# A nanobody against a Rhodobacterales DUF6455 protein: changes at the W16 helix

The most distinctive feature of this site is a tryptophan on a target helix, with a phenylalanine just before it. Large aromatic side chains like these give a binder broad, greasy surface to cover. Charged groups lie close by: an aspartate in a loop on one side, and two arginines further along the helix. A good binder has to satisfy both kinds of surface at once.

The target is a DUF6455 family protein from Rhodobacterales, and the binder is a nanobody. Every structure and every gain, loss or neutral result described here was computed, not measured at the bench.

Target sequence: MSSNILHLGDPVTHFWMTRAVARIMGVNLSDAMAEGALSAKAYSDMVTTCRKCPLVAECQHWLATEAVPQNAAFEGCPNRCTLERLQ

Starting nanobody sequence: EVQLVESGGGLVQPGGSLRLSCAASDYTLSTYIIGWYRQAPGKGREFVAAIDSDGLTLYADSVKGRFTISRDNSKNTVYLQMNSLRAEDTAVYYCAAASELRGDSFYWGQGTQVTVSS

Modelled complex:
């Protein structure tokens, strides 16, 4: 599908956002996958979930200004439950 | 500042293959998410494929099964292997890089032309 306006968020951006939110919560997605706690399919699904999020600008702002790791994702993050399970 | 250089574009017949390369001269790409995008005349830029620092890949439905993205960190290079090329794959192909730690830097290359024509 080709568009100047993406109906789903940009995949590269959301790869980044998914991993950045995880890092703030103390979750290393690479380690989780290596240990078998997170499958490649589940990770891909998390990225797709992030691409559907209606709060992208708010999340990006939060990521840019958040300096301290927390135990919780950005309020409203659709991957919150999955990420909390991986903590 | 990251400067990305695409190469490998050209003219190919339908059903043919090309391999595109994306490299950086002053920067290590191993911690970056790398994506390929393409833009055909009169159309918007469209996502093609991406690979993260752990090698996890994502593809647009239109290219799945025909294109393969890979990375070789020893050569600081990301590749897009394009097989079974069709006329609709004709476009300028761009690679893009985003830091996995922050998304405030999204770097683009200059593009390489791929033309699929008999």
């Amino acid at each position: 599908m080709s568009s100047n306006i993406l109906h789903l968020g940009d995949p590269v951006t959301h790869f980044w956002m998914t991993r950045a939110v995880a890092r703030i919560m103390g979750v290393n997605l690479s380690d989780a996958m290596a240990e078998g706690a997170l499958s490649a399919k589940a990770y891909s699904d998390m990225v797709t979930t992030c691409r559907k999020c209606p709060l992208v600008a708010e999340c990006q702002h939060w990521l840019a200004t958040e300096a301290v790791p927390q135990n919780a994702a950005f309020e409203g993050c659709p991957n919150r439950c999955t990420l909390e399970r991986l903590q | 500042e990251v400067q990305l250089v695409e190469s490998g574009g050209g003219l190919v017949q339908p059903g043919g293959s090309l391999r595109l390369s994306c490299a950086a001269s002053d920067y290590t790409l191993s911690t970056y998410i790398i994506g390929w995008y393409r833009q055909a005349p009169g159309k918007g830029r469209e996502f093609v494929a991406a690979i993260d620092s752990d090698g996890l890949t994502l593809y647009a439905d239109s290219v799945k099964g025909r294109f393969t993205i890979s990375r070789d960190n020893s050569k600081n290079t990301v590749y897009l292997q394009m097989n079974s090329l069709r006329a609709e794959d004709t476009a300028v192909y761009y690679c893009a890089a985003a830091s996995e730690l922050r998304g405030d830097s999204f770097y683009w290359g200059q593009g390489t032309q791929v033309t699929v024509s008999s």

Residues are numbered straight along each chain, not by an antibody scheme. On the target, the tryptophan is W16, the phenylalanine F15, the aspartate D10 and the arginines R19 and R23.

In the starting model, the binder's I33 (CDR1) rested on V12, F15 and W16, while A50, L56 and L58 (CDR2) covered F15. Three binder acids, D52 and D54 in CDR2 and E100 in CDR3, formed salt bridges with R19. Framework residue Y37 hydrogen-bonded to D10, and F106, late in CDR3, lay against V12.

## L56->I + F106->K

The first step made two changes, one in CDR2 and one in CDR3. The pair was predicted to be advantageous and became the running best. L56 had touched F15 and Y43; I56 kept both and added A40. F106 had only rested on V12, whereas K106 kept that contact, formed a salt bridge with D10 and hydrogen-bonded to T13. The backbone hydrogen bond from S99 to W16 disappeared. A lysine's positive charge suits a spot beside D10, which may explain the gain, though the two changes were not separated here.

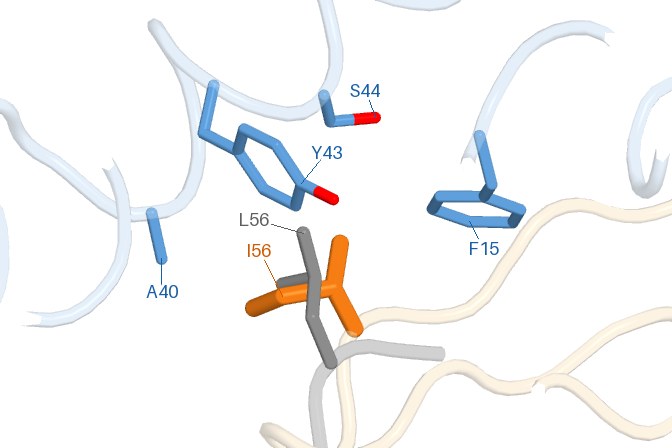
Close-up of L56->I near target residues F15, A40, Y43 and S44, with the old side chain in gray, the new one in orange and the target's residues in blue. These views use one predicted model apiece and draw its polar contacts as dashes; some don't hold up in repeat predictions, and the text doesn't count them.

## D54->Y

This step replaced a CDR2 acid with an aromatic residue. It was predicted to be damaging, so the running best stayed put. D54 had made a salt bridge with R19, a hydrogen bond to S30 and contact with M33. Y54 lay against R19 instead, and the neighboring S53 gained a hydrogen bond to that arginine. The likely cost was the negative charge facing R19, which tyrosine cannot supply.

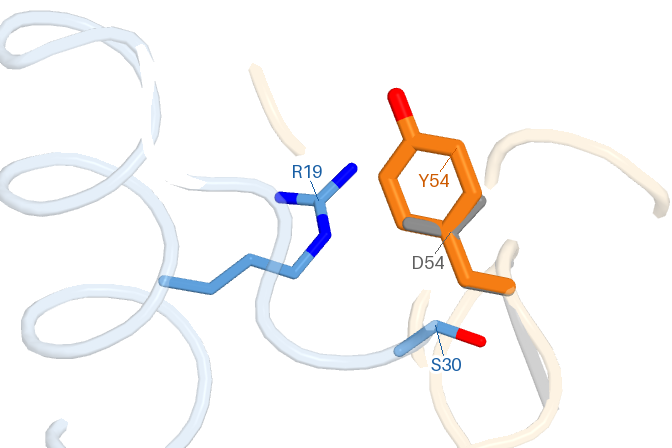
Close-up of D54->Y near target residues R19 and S30, with the old binder laid onto the new pose.

## D104->P

Here a CDR3 acid gave way to proline. The change was predicted to be advantageous and was carried forward. D104 had no steady contact with the target, while P104 settled against T13 and W16. Exchanging an idle charged side chain for a nonpolar one beside a tryptophan is a plausible source of the benefit.

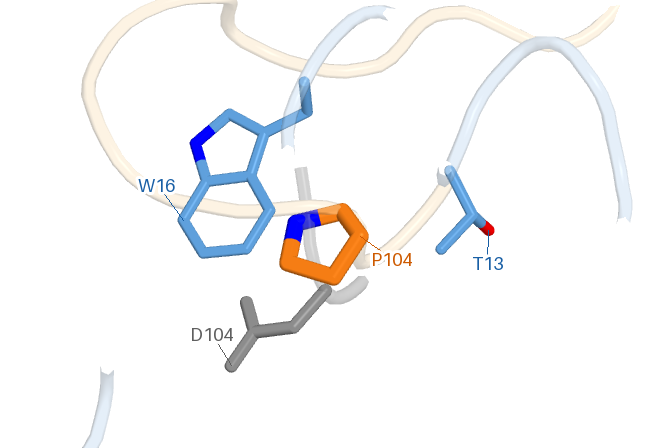
Close-up of D104->P near target residues T13 and W16.

## D54->Y, with P104 in place

The same CDR2 change was tried again, now on the design carrying P104. It was again predicted to be damaging, and the running best did not move. Y54 did hydrogen-bond to R19 and touch both R19 and S30. Even so, the salt bridge with R19, the hydrogen bond to S30 and the contact with M33 were gone, and L58 lost its contact with V47. As before, a neutral side chain seems a poor substitute for the acid in this background.

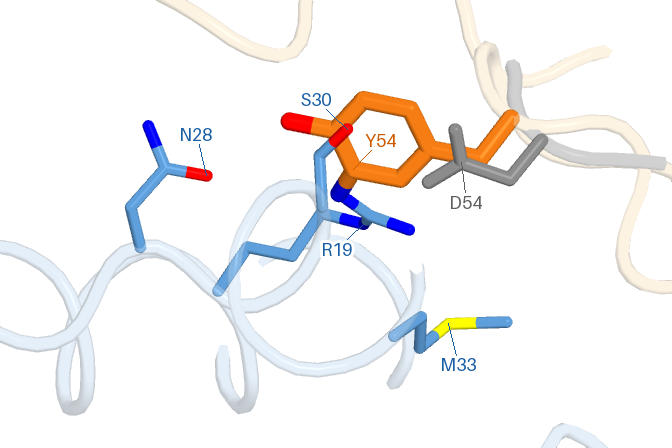
Close-up of D54->Y near target residues R19, N28, S30 and M33.

## D52->W

This step put a large aromatic residue in place of another CDR2 acid. It was predicted to be strongly damaging and was not kept. D52 touched F15 and Y43, hydrogen-bonded to Y43 and formed a salt bridge with R19. The tryptophan variant could not be placed reliably on the target, so it offers no new contacts to compare. Tryptophan is much bulkier than aspartate and carries no charge for R19, and either difference could be responsible.

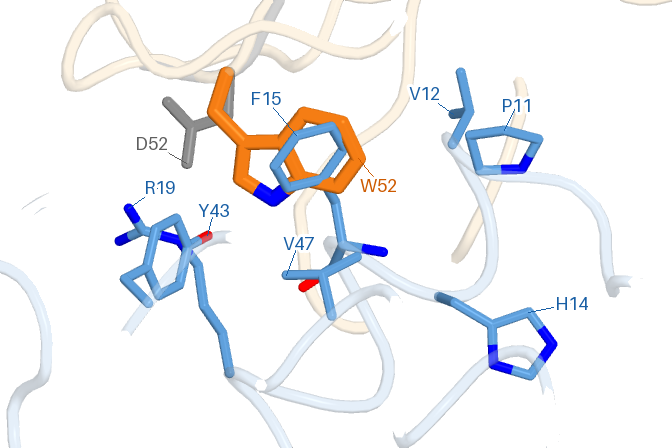
Close-up of D52->W, with the variant laid onto the earlier design's pose, near target residues P11, V12, H14, F15, R19, Y43 and V47.

## G35->I + S99->N + L101->I

Three changes came together, one in CDR1 and two in CDR3. The set was predicted to be damaging, leaving the running best as it was. G35 had only grazed V12, and I35 rested on it fully. N99 lost the slight touch S99 had made on W16, while the backbone of I101 gained a hydrogen bond to W16. Elsewhere, the backbone of T57 bonded to S44 and A98 reached V12, but I33 came away from W16 and Y37 lost its packing against D10 and V12. A bulkier residue at position 35 may have disturbed its neighbors, although the three changes cannot be told apart.

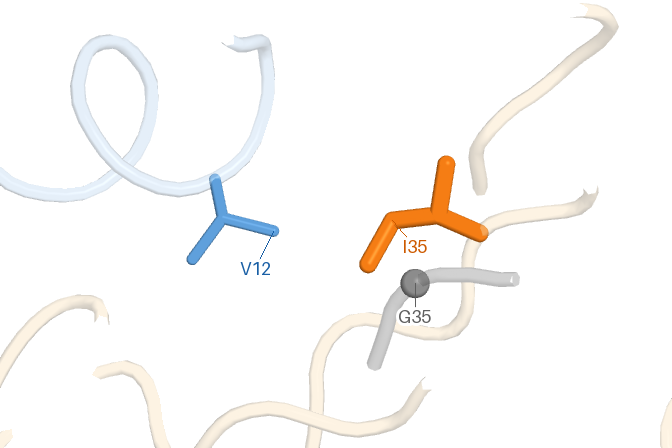
Close-up of G35->I near target residue V12.

## A50->I + I56->N + R102->Q

This step altered two CDR2 positions and one in CDR3. Together the changes were predicted to be strongly damaging, and they were dropped. I50 kept A50's contact with F15 and added V12. I56 had covered F15, M33, A40, Y43 and S44; N56 held on to Y43 alone and hydrogen-bonded to S30. Q102 lost the faint contact R102 had with W16. Y37 gained a contact with P11 and a side-chain bond to the backbone of V12, and D52 touched R19, but D54 left M33. A polar asparagine is poorly matched to the greasy surface under position 56, which may account for part of the loss.

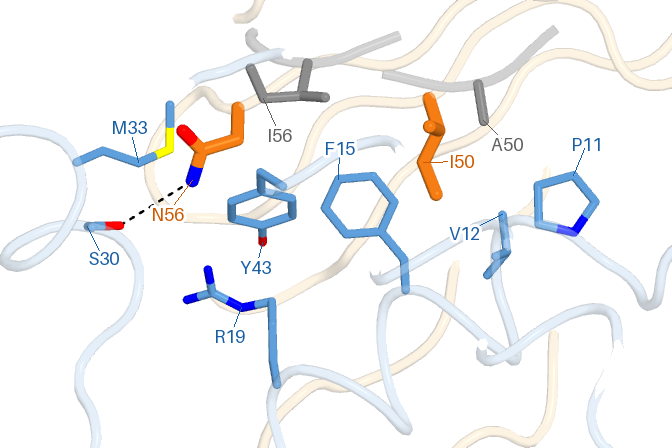
Close-up of I56->N and A50->I near target residues P11, V12, F15, R19, S30, M33 and Y43.

## G35->P + A50->D + T57->D

One CDR1 change was combined with two in CDR2. The combination was predicted to be strongly damaging, and the running best was retained. Before the change, A50 lay against F15, while G35 and T57 made only slight contact with V12 and S44. No dependable placement emerged for the variant, so its contacts cannot be read. An acid at position 50 would face the nonpolar ring of F15, a likely problem, but the proline or the second acid may matter just as much.

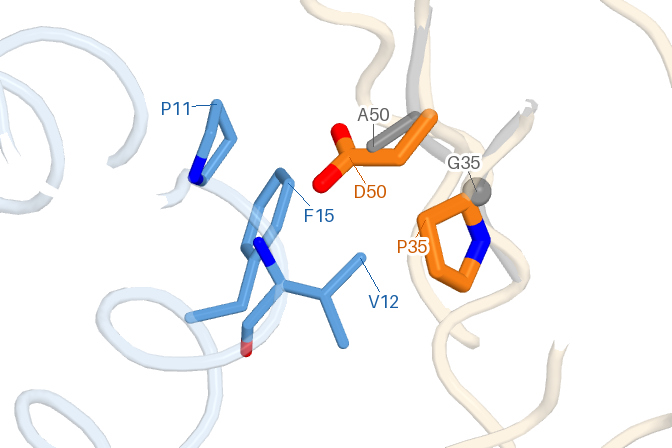
Close-up of A50->D and G35->P, with the variant laid onto the earlier design's pose, near target residues P11, V12 and F15.

## I33->Y + T57->I + L58->T

This step also spanned CDR1 and CDR2. It was predicted to be strongly damaging and was not carried forward. I33 had sat against V12, F15 and W16, and L58 against F15 and V47, while T57 merely brushed S44. The model again gave no trustworthy position for the variant. Tyrosine is larger than isoleucine and threonine less greasy than leucine, so either could have upset this nonpolar surface; the result does not say which.

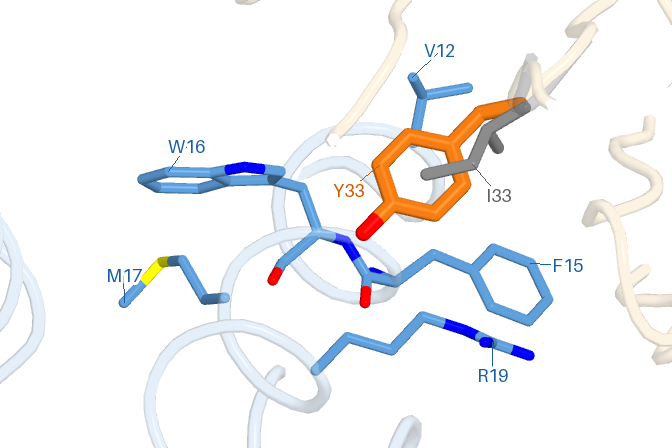
Close-up of I33->Y, with the variant laid onto the earlier design's pose, near target residues V12, F15, W16, M17 and R19.

## A98->M

A single CDR3 change lengthened a small side chain. It was predicted to be advantageous and became the running best. A98 had hardly met V12, whereas M98 covered V12, T13 and W16. L101 also reached R23, P104 reached Q60, and K106 gained a hydrogen bond to T13. In exchange, L58 lost V47 and the backbone of E100 lost its hydrogen bond to W16. The extra nonpolar surface against V12 and W16 probably outweighed those losses.

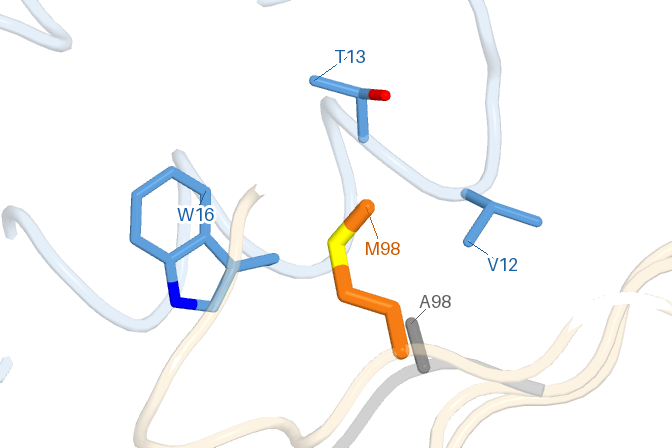
Close-up of A98->M near target residues V12, T13 and W16.

## D54->Q + I56->K + G103->I

Two CDR2 changes were joined by one in CDR3. The trio was predicted to be strongly damaging, and the running best stood. Q54 kept the hydrogen bond and packing with S30 but lost the salt bridge with R19 and the contact with M33. K56 still touched F15 and Y43, and I103 reached A64. R102's side chain bonded to the backbones of L63 and T65, and L101's backbone bonded to W16. Meanwhile, L101 left R23, P104 left Q60 and K106 left V12. Losing the charge opposite R19 may have contributed, but the trio cannot be untangled.

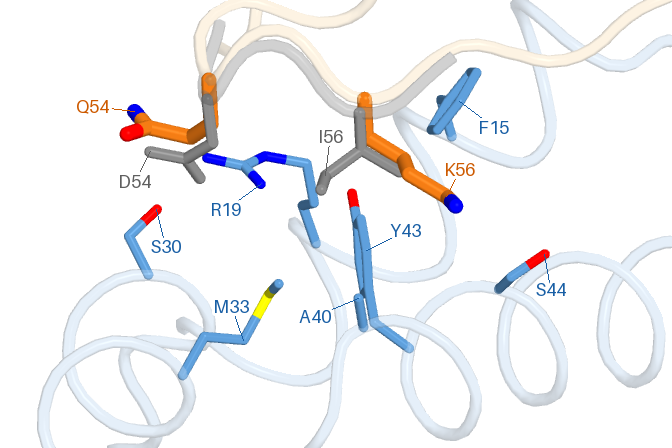
Close-up of I56->K and D54->Q near target residues F15, R19, S30, M33, A40, Y43 and S44.

## L101->M

This CDR3 step exchanged one nonpolar side chain for another. It was predicted to be tolerated, with no real change, and the running best stayed the same. Both L101 and M101 rested on R23. Their similar size and greasiness fit the neutral result.

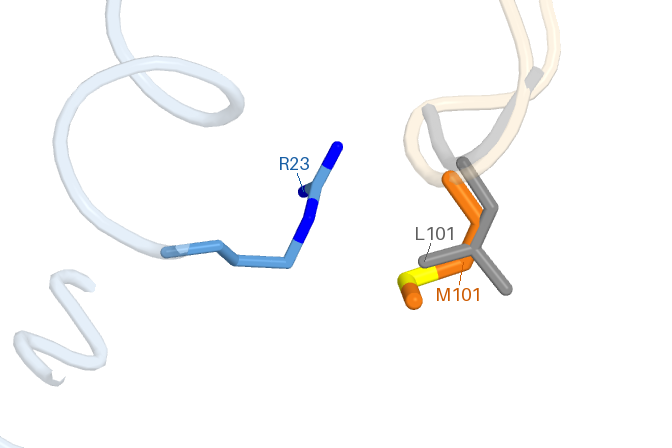
Close-up of L101->M near target residue R23.

## K106->D

Here the lysine introduced in the first step was replaced by an acid. The change was predicted to be strongly damaging and was rejected. K106 had a salt bridge with D10, a hydrogen bond to T13 and contact with V12; D106 kept no steady contact with the target, and P104 lost Q60. Two negative charges would repel each other here, a simple explanation for the drop.

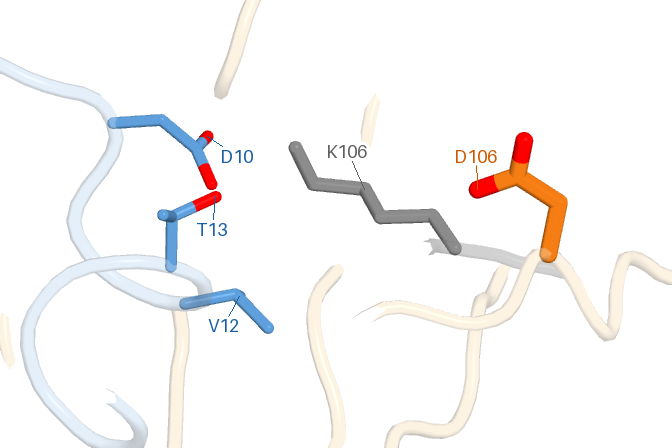
Close-up of K106->D near target residues D10, V12 and T13.

## D54->Y + S99->D + L101->N

The tyrosine at position 54 returned, this time with two CDR3 changes and with M98 already present. The set was predicted to be advantageous and became the running best. Y54 gave up the salt bridge with R19 and the hydrogen bond to S30, but it touched S30 and M33 and its side chain bonded to the backbone of A34. D99, like S99, only skimmed W16. N101 replaced L101's packing on R23 with a hydrogen bond. The contacts do not settle why Y54 fared better here than in its two solo trials: its partners, the newer background or both could be involved.

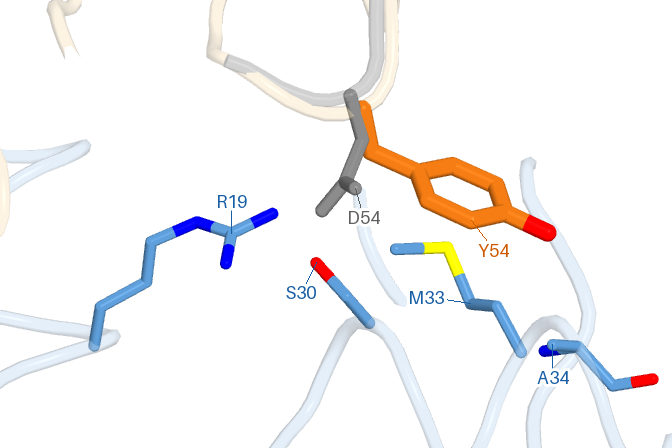
Close-up of D54->Y near target residues R19, S30, M33 and A34.

## E100->V

This step removed a CDR3 acid. It was predicted to be damaging, so the running best was unchanged. E100 packed against R19, formed a salt bridge with it and made a backbone hydrogen bond to R23. V100 kept only the packing. N101 also lost its hydrogen bond to R23, though S53 gained one to R19. Valine's lack of charge is the likeliest reason for the loss.

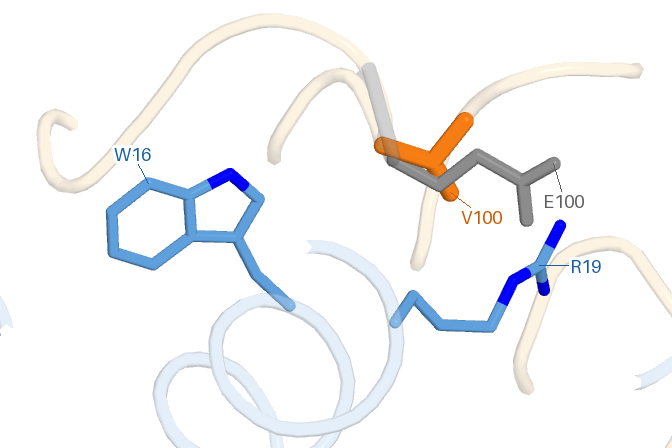
Close-up of E100->V near target residues W16 and R19.

## I34->T

A CDR1 residue at the margin of the interface was changed next. The swap was predicted to be tolerated, about even with the running best, which was kept. Both I34 and T34 made only marginal contact with V12, so there was probably little here to gain or lose.

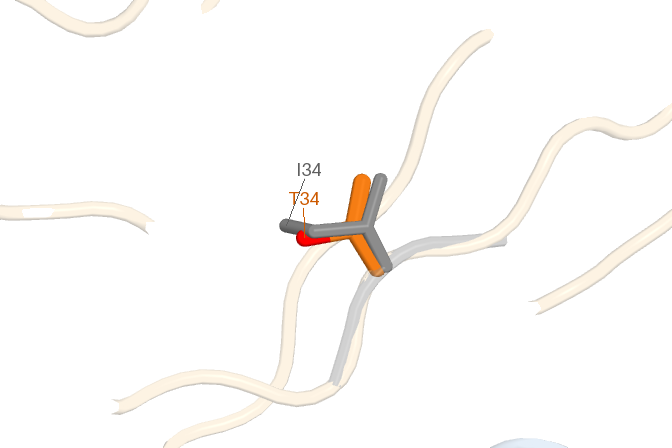
Close-up of I34->T, where no target residue is near enough to be drawn.

## D52->R + L58->Q + G103->R

Two CDR2 changes and one in CDR3 were made at once. Together they were predicted to be strongly damaging and were not adopted. D52 had its salt bridge with R19 along with its contacts to F15 and Y43, L58 lay on F15, and G103 just met W16. The variant's position on the target could not be resolved with confidence. Arginine at position 52 would put positive charge near R19, a probable source of repulsion, but the other two changes may share the blame.

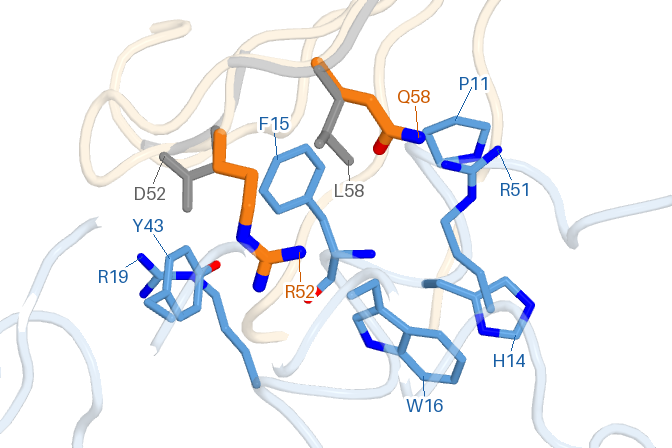
Close-up of L58->Q and D52->R, with the variant laid onto the earlier design's pose, near target residues P11, H14, F15, W16, R19, Y43 and R51.

## M98->D

This step exchanged the CDR3 methionine for an acid. It was predicted to be strongly damaging, and M98 was kept. D98 still touched V12 but lost T13 and W16. Y54 moved from M33 to R19, I56 gained S44 and S53 bonded to R19, while N101 lost its bond to R23. A short, charged side chain is a poor match for the nonpolar surface that methionine had covered.

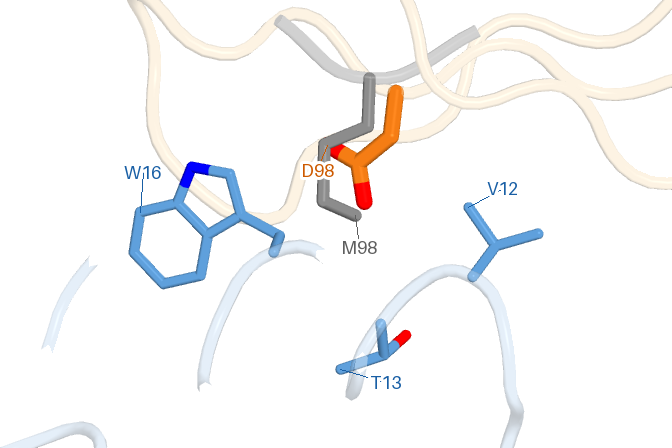
Close-up of M98->D near target residues V12, T13 and W16.

## N101->I

Position 101 in CDR3 was changed once more, from a polar residue to a greasy one. This was predicted to be tolerated, with no clear difference, so N101 remained. N101 had hydrogen-bonded to R23. I101 packed against R23 instead, and its backbone bonded to both W16 and R23. One kind of contact seems to have stood in for another.

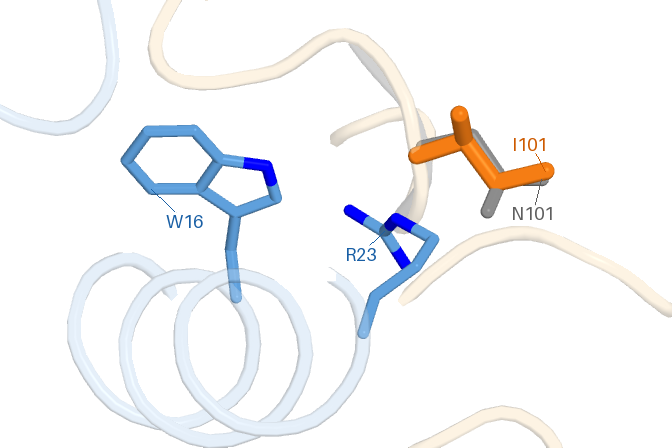
Close-up of N101->I near target residues W16 and R23.

## The overall best design

The overall best was the design reached with D54->Y + S99->D + L101->N, which also carries L56->I, F106->K, D104->P and A98->M. Against the starting nanobody, it was predicted to be strongly advantageous, and its modelled interface is confident.

Final nanobody sequence: EVQLVESGGGLVQPGGSLRLSCAASDYTLSTYIIGWYRQAPGKGREFVAAIDSYGITLYADSVKGRFTISRDNSKNTVYLQMNSLRAEDTAVYYCAAMDENRGPSKYWGQGTQVTVSS

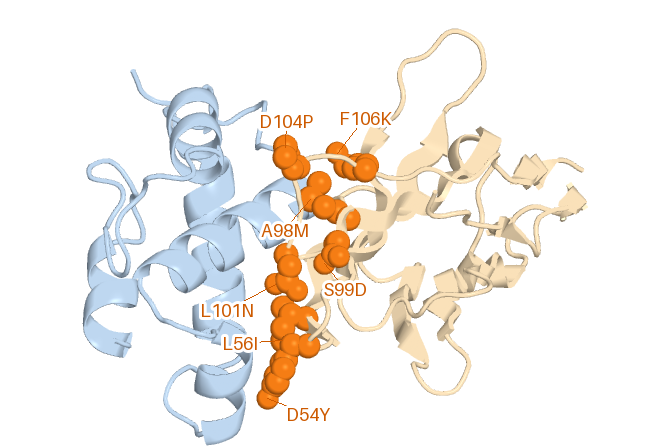
The whole final complex, with the target in pale blue, the binder in pale orange and the side chains that differ from the start shown as orange spheres.

## What this target wants from a binder

The predictions favor a greasy center with well-placed charges around it. Around V12, F15 and W16, they favor nonpolar side chains: methionine at 98, proline at 104 and, more tentatively, isoleucine at 33 and 56, alanine at 50 and leucine at 58. The evidence is clearest at 98, where methionine helped and aspartate hurt, each as a single change. Positions 33, 50, 56 and 58 were altered only in combinations, so their individual weight is uncertain.

R19 calls for acids. Keeping D52 and E100 is favored, since replacing either one alone with an uncharged residue was predicted to be damaging. D10 calls for the opposite: lysine at 106 fits, and aspartate there does not.

Position 54 depends on its surroundings. Aspartate was preferred when tyrosine was tried alone, yet tyrosine was part of a favorable set once M98, D99 and N101 were all present. Position 101 is forgiving, accepting leucine or methionine in one background and asparagine or isoleucine in a later one. Position 34 also accepted a swap, from isoleucine to threonine.

The main things to avoid are an acid at 98 or 106 and the loss of the acids at 52 and 100. Bulk at 35 and polar residues at 56 or 58 also look risky, but that advice rests on changes made in groups.